# Shaping a minibinder against a DUF3768 protein

The target is a bacterial DUF3768 domain-containing protein, and the sequence shown may be just one domain of it. Its binding site combines an exposed strand edge with neighboring helices and loops.

Target sequence: MTNERTNPADKTSIIAALNDAVRHNIHKAQGYNQIVITPGISAMIGDATQWTAYRRQRALLRLVMEYDEFSEGNDPHGERDFGSFEWEGTRCYWKIDYYDPKLEWGSNDPADPAQTARVLTILRADEY

Starting minibinder, 68 residues: RSIIEALRSRAGLTPLLDQPATIILAPTRDGLVAWAEDDEAVTVYRFDPRSGTWTEIARFDKADLERQ

Predicted starting complex, target first:
Amino acid sequence: MTNERTNPADKTSIIAALNDAVRHNIHKAQGYNQIVITPGISAMIGDATQWTAYRRQRALLRLVMEYDEFSEGNDPHGERDFGSFEWEGTRCYWKIDYYDPKLEWGSNDPADPAQTARVLTILRADEY
Amino acid sequence: RSIIEALRSRAGLTPLLDQPATIILAPTRDGLVAWAEDDEAVTVYRFDPRSGTWTEIARFDKADLERQ
């Protein structure tokens, strides 16, 4: 750590890399980070006691892990914290929100994973 | 809103895990479900809001997935 004064562009790059890591490492425990799927997504997955639901859930997670459709038009702040994709004929979104580790407030510094719980939510567009 | 409530309920699940796991919280029509994935399996739990406890409702061994 050589220059401690962090400018906004450096912070944005750090935030985007941390967001990528959440998505790319969905199958690994990740400190304070959490993954949520909404009731609309759960309804599409089906009965959680069945192998078919497990297979559908894994297919959904793969789409989120592999998402790379960022552009200046859809990611103007460069944080890579939101994406829109189609799954089983339905428009879905993923998004990352930044909370403090106790989930009481917004994070004091989203570029610092020790101060941030990232919550990745997967939802239907009609739940947004 | 209700997502924060679901995330807070997660604390009761951690002691049930034998090893580090990725947890996906899933509010559903029938209540709160959690998918917990480790190297050997994905285990599904349901939350009982009255007792504040989680109960296993399914387990998918990863060895069985390779035969799918």

All structures and binding outcomes here are model predictions, so experiments might show something different. Each mutant is made from the reference, the best design so far, which at first is the starting minibinder. Swaps carry forward only when a mutant becomes the reference.

## 1. L25E, A26T, V42D, F60M

With these swaps, is predicted binding tightened or loosened?

Result: Loosened greatly. Binder Leu25 pairs its backbone with target Ile35 and Ile37, and Glu25 loses those hydrogen bonds. The broken strand pairing probably outweighs the new salt bridge from binder Asp42 to target Arg58.

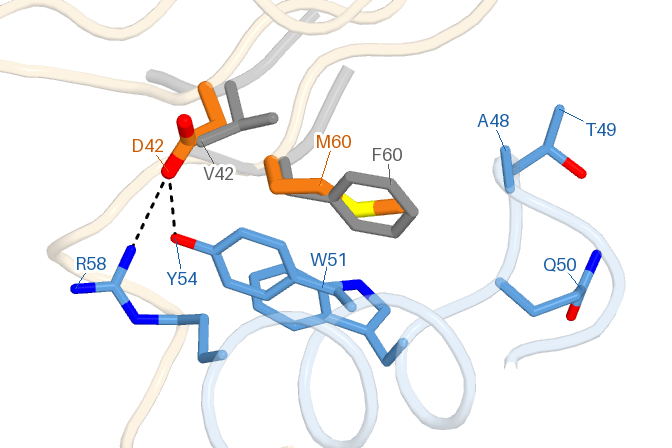
F60M and V42D near target Trp51, Tyr54 and Arg58, with old side chains gray, new ones orange and target residues blue. Only one of the repeated predictions is pictured each time, with dashes for its possible hydrogen bonds; the text goes by what most predictions agree on, which may be fewer bonds.

## 2. I23T, I24R, L25F, Q68V

True or false: this mutant and the reference are predicted to bind about equally?

Result: False; modelled binding is far worse. Binder Phe25 preserves the strand pairing, but Arg24 brings a charge to where Ile24 nestles against target Ile35, Ile37 and Leu61, a likely mismatch. Binder Val68 also gives up Gln68's contact with target Trp51.

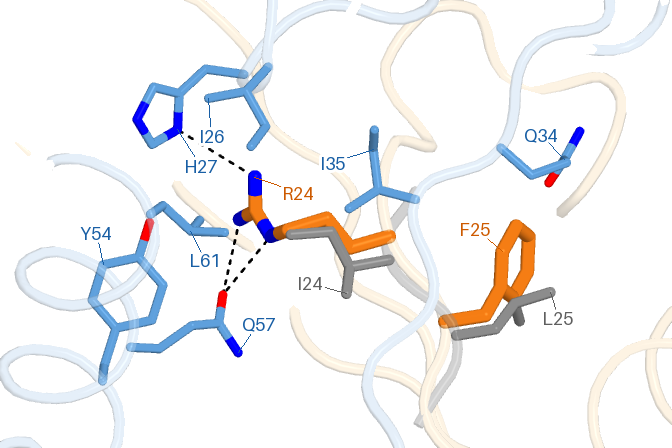
I24R and L25F beside target Ile35, Gln57 and Leu61.

## 3. A26L, V42I, F60Q

Is this mutant expected to be affinity-enhancing, affinity-reducing or neutral?

Result: Strongly affinity-reducing, as modelled. The binder's small Ala26 fits against target Ile37, whereas Leu26 only grazes it. Binder Gln60 hydrogen-bonds to target Trp51 but loses Phe60's packing with target Thr49, Gln50 and Tyr54. Either loss may contribute.

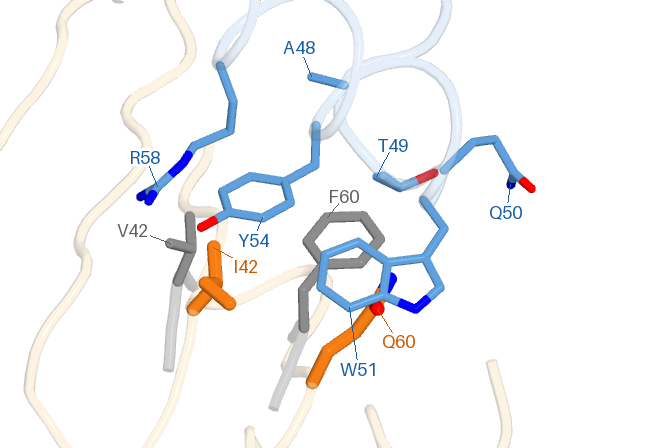
F60Q and V42I near target Thr49, Trp51 and Tyr54.

## 4. T22D, W35Q, I57D

Is predicted binding better than, worse than or the same as the reference's?

Result: Worse. Binder Asp22 loses Thr22's hydrogen bonds to the target backbone from Ile26 to Ala29. Binder Gln35 trades broad aromatic packing for a hydrogen bond to target Gln57, and binder Asp57 scarcely reaches target Thr49. The new polar groups apparently replace too little.

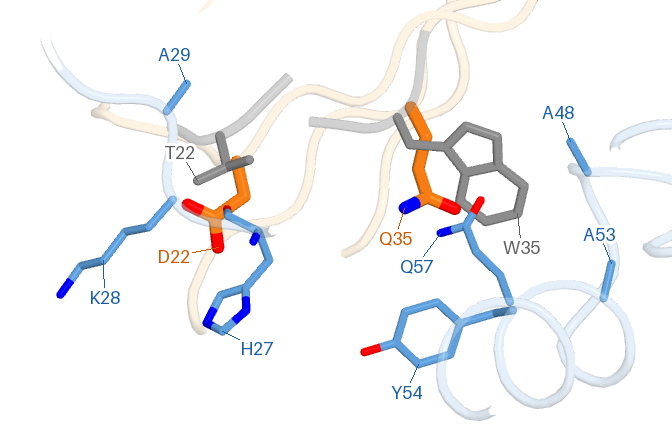
T22D and W35Q near target His27, Tyr54 and Gln57.

## 5. L7A, P27L, W35I

Do these swaps tighten or loosen modelled binding?

Result: They tighten it, by the look of it, and this mutant becomes the reference. Unlike proline, binder Leu27 has a backbone NH to donate. It extends the strand pairing at target Ile37, hydrogen-bonds to target Ser42 and lies against target Val36, Thr38 and Pro39. That plausibly outweighs the packing lost at binder positions 7 and 35, although no swap is tested alone.

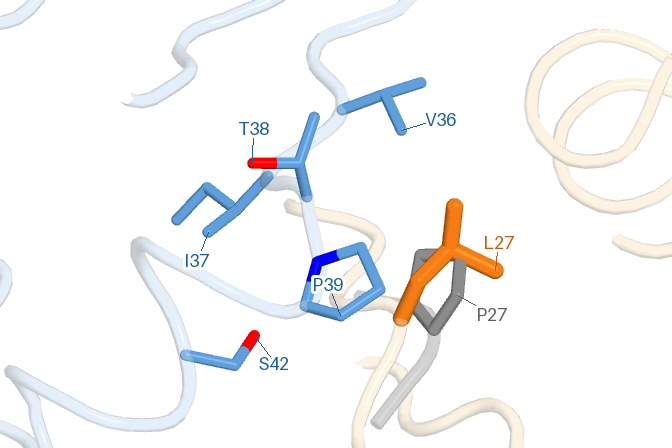
P27L beside target Val36, Ile37, Pro39 and Ser42.

## 6. A7G, I23F, I35V, A58K

Claim: this mutant roughly matches the reference in computed affinity. True or false?

Result: False; it is predicted to bind far worse. Binder Gly7 loses Ala7's packing against target Gln34, and its flexibility may weaken the first helix. The other swapped positions change little in their contacts, but binder Glu37 loses its salt bridge to target Arg58.

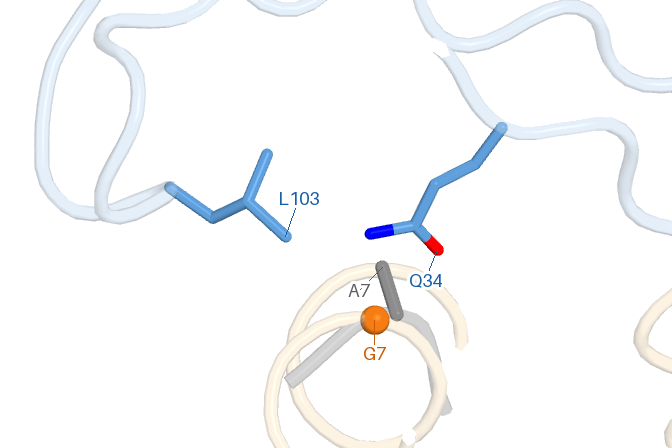
A7G near target Gln34 and Leu103.

## 7. I4K, F60D, L65V

How would you classify the predicted effect on affinity: enhancing, reducing or neutral?

Result: Neutral. The long chain of binder Lys4 keeps contact with target Tyr99 and Leu103, and it adds a hydrogen bond to target Glu104's backbone. This may offset the aromatic packing surrendered by binder Asp60.

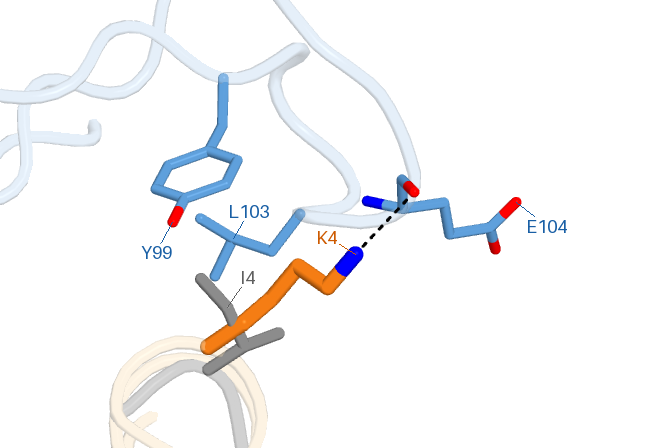
I4K beside target Tyr99, Leu103 and Glu104.

## 8. T22M, I57E, F60W

Is this mutant expected to bind better, worse or the same?

Result: About the same. Binder Met22 stays against target His27 without Thr22's hydrogen bond, and binder Trp60 keeps target Thr49 while leaving Gln50 and Trp51. Those contacts seem dispensable here, or new ones, such as binder Ile35 with target Ala48, compensate.

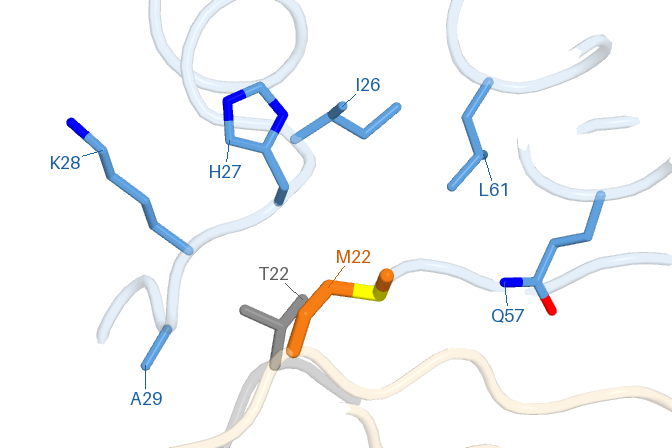
T22M near target Ile26, His27 and Lys28.

## 9. I24L, L25Y, L27Y

With these swaps, is computed binding tightened or loosened?

Result: Much loosened, although the strand pairing survives. Binder Leu24 loses target Leu61, binder Tyr25 shifts from target Val36 to Gln34, and binder Tyr27 loses target Thr38. Side-chain shape evidently matters alongside backbone bonds.

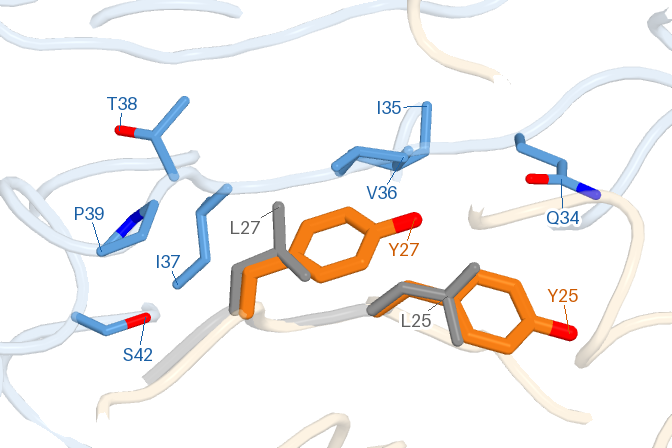
L27Y and L25Y along target Gln34, Val36 and Pro39.

## 10. R10M, E37N, V44G

True or false: these swaps leave predicted binding about equal?

Result: False; it is far worse. Binder Glu37 hydrogen-bonds to target Tyr54 and forms a salt bridge with target Arg58, while the shorter, neutral Asn37 does neither. Binder Gly44 has no side chain to rest on target Ala48. Both losses are plausible causes.

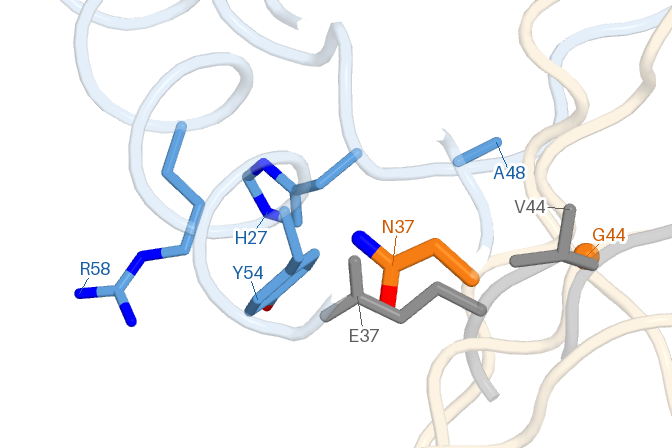
E37N and V44G near target Ala48, Tyr54 and Arg58.

## 11. A7L, S9D, L27P

Is this mutant modelled as affinity-enhancing, affinity-reducing or neutral?

Result: Affinity-reducing in the prediction. Binder Leu7 regains target Val36, Leu103 and Val119, while binder Asp9 makes no lasting contact. Binder Pro27 forfeits the backbone bonds to target Ile37 and Ser42, which seems to cost more than the restored packing repays.

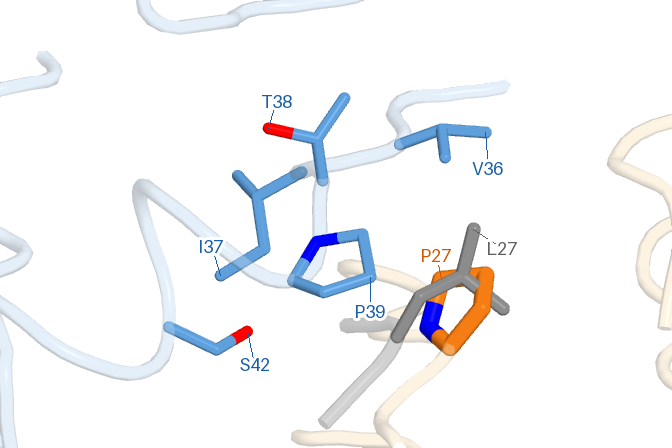
L27P beside target Ile37, Pro39 and Ser42.

## 12. A7G, I23F, T28L, V42Y

Against the reference, is computed binding better, worse or the same?

Result: Far worse. Binder Gly7 loses target Gln34, and binder Ile4 and Arg8 lose interactions with target Leu103, again suggesting an unsettled helix. Bulky binder Tyr42 reaches target Trp51 as well as Tyr54, but may shift how the binder sits.

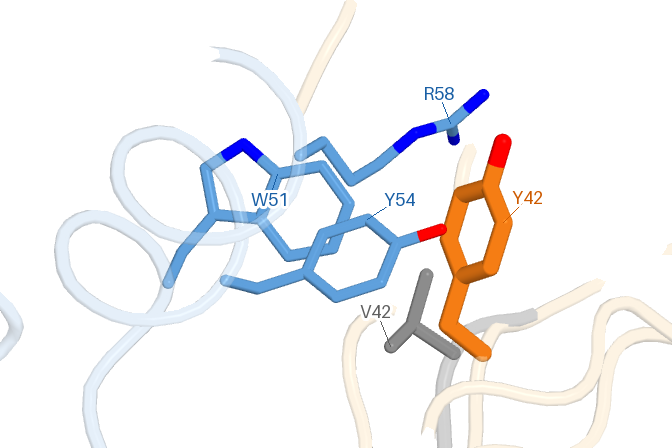
V42Y near target Trp51, Tyr54 and Arg58, with the old binder laid onto the new pose.

## 13. I4M, I24Q, Q68R

Are these swaps predicted to tighten or loosen binding?

Result: To loosen it sharply. Binder Gln24 hydrogen-bonds to target Gln57 but loses target Ile37, while the other swapped positions keep their contacts. As with arginine earlier, a polar group seems a poor substitute for isoleucine on this hydrophobic patch.

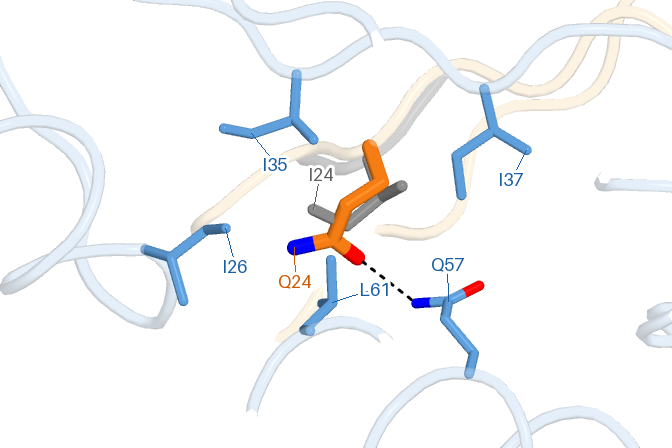
I24Q among target Ile35, Ile37, Gln57 and Leu61.

## 14. I4V, I23R, L25P, L65I

Claim: this mutant and the reference have similar predicted affinity. True or false?

Result: False; the mutant fares far worse. No reliable bound arrangement emerges, so contacts cannot explain the outcome. Proline at binder position 25 lacks the backbone NH used in strand pairing, making it a reasonable suspect.

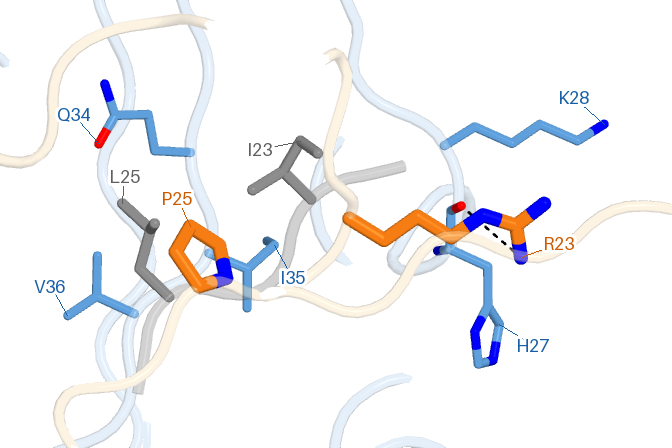
L25P and I23R near target Gln34, Ile35 and Val36.

## 15. T22V, L27P, F60L, L65E

Do these swaps enhance expected affinity, reduce it or leave it unchanged?

Result: They reduce it. Binder Glu65 gains salt bridges to target Arg55 and Arg58, but binder Pro27 again loses the backbone bonds to target Ile37 and Ser42. The parallel with mutant 11 points toward the proline.

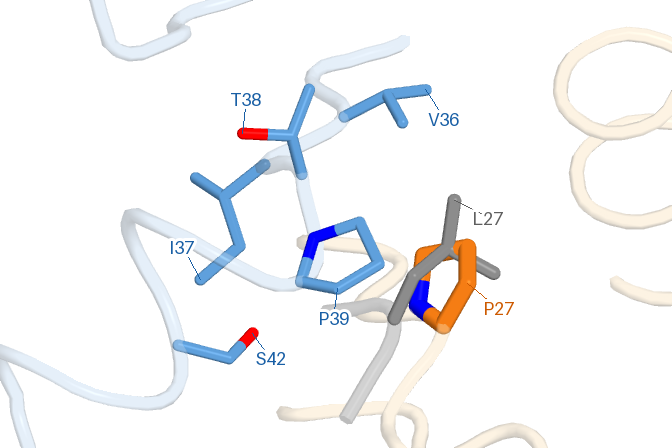
L27P alongside target Val36, Ile37 and Ser42.

## 16. T22V, V33L, D38T, F60L

Is modelled binding better, worse or the same?

Result: Better, and this mutant becomes the reference. Binder Val22 trades a hydrogen bond for packing that spans target His27 and Lys28, and binder Leu60 holds target Thr49 and Trp51. Binder Leu33 and Thr38 have little or no target contact, so the gain has no clear source. Mutant 15 shares T22V and F60L, suggesting that the accompanying swaps matter.

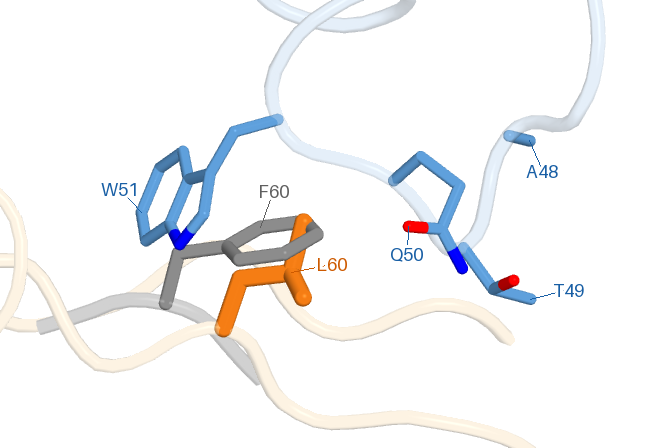
F60L near target Thr49, Gln50 and Trp51.

## 17. R10K, T55S, L60F

With these swaps, is predicted binding tightened or loosened?

Result: Loosened, it appears. Binder Lys10 adds hydrogen bonds to target Asn33 and Gln34, binder Phe60 regains target Gln50, and binder Ser55 stays off the interface. These added contacts do not explain the decline.

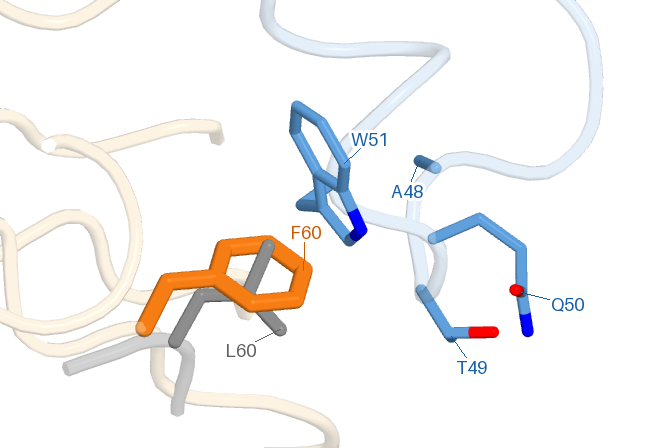
L60F beside target Thr49, Gln50 and Trp51.

## 18. I3V, A58K, L65Y

True or false: this mutant is expected to bind about as well as the reference?

Result: True, about equally. The shorter binder Val3 keeps target Val36 but loses Thr121, while binder Tyr65 adds a hydrogen bond to target Arg55. These effects may cancel. Binder Lys58 touches target Thr49, just as alanine does.

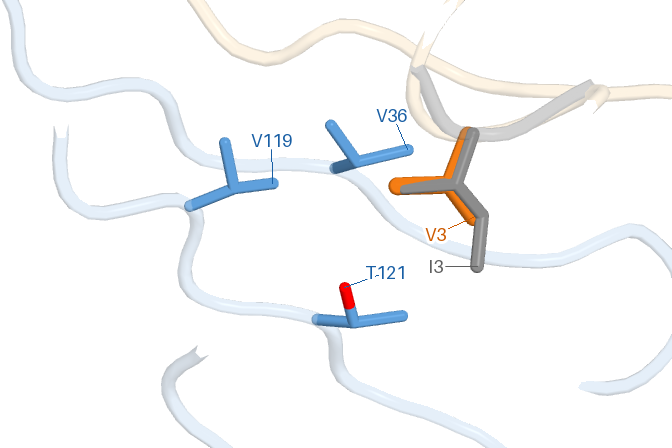
I3V near target Val36, Val119 and Thr121.

## 19. I35W, E37Y, V42A, L60F

Would you class this mutant as affinity-enhancing, affinity-reducing or neutral in the model?

Result: Affinity-reducing, as computed. Binder Trp35 recovers broad packing around target Tyr54, but binder Tyr37 loses Glu37's bonds to target Tyr54 and Arg58. As in mutant 10, removing the glutamate may be costly, though the other swaps could contribute.

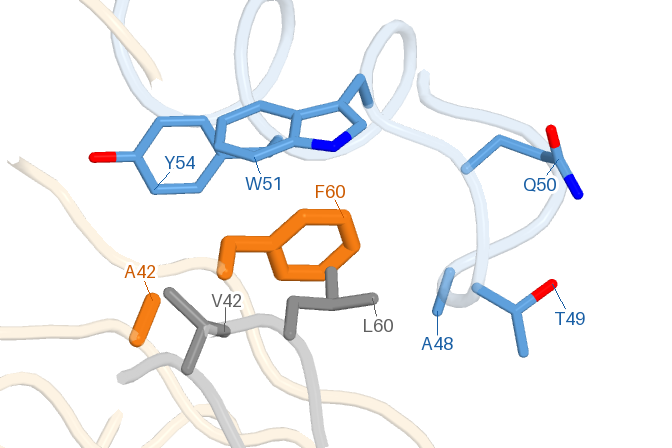
L60F and V42A near target Thr49, Trp51 and Tyr54.

## What this target wants from a binder

The best design is mutant 16, predicted to bind far better than the start. It carries L7A, P27L and W35I from mutant 5, plus T22V, V33L, D38T and F60L.

Final sequence: RSIIEAARSRAGLTPLLDQPAVIILALTRDGLLAIAETDEAVTVYRFDPRSGTWTEIARLDKADLERQ

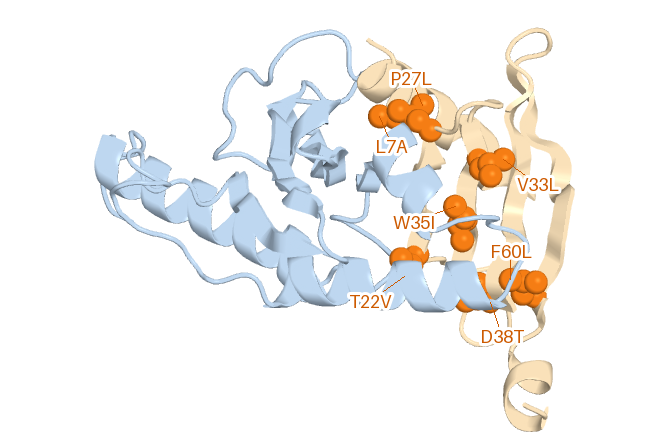
The whole final complex, with the target pale blue, the binder pale orange and side chains that differ from the start as orange spheres.

The predictions favor a binder strand that pairs with target Ile35 and Ile37 through the backbones of binder Leu25 and Leu27. Around that pairing, they favor branched, hydrophobic binder Ile24 and small Ala26. On the next strand, acidic binder Glu37 suits target Tyr54 and Arg58.

Moderately sized nonpolar side chains complete the favored interface: binder Val22 at target His27 and Lys28, binder Val42 at target Tyr54, binder Val44 at target Ala48, and binder Leu60 at target Thr49 and Trp51. Binder positions 3, 4, 58 and 65 appear more tolerant.

In the binder, the predictions disfavor proline at 25 or 27, polar side chains at 24, glycine at 7 or 44, and loss of Glu37. Each preference is inferred from swaps made in combination, and extra contacts alone do not assure better predicted binding.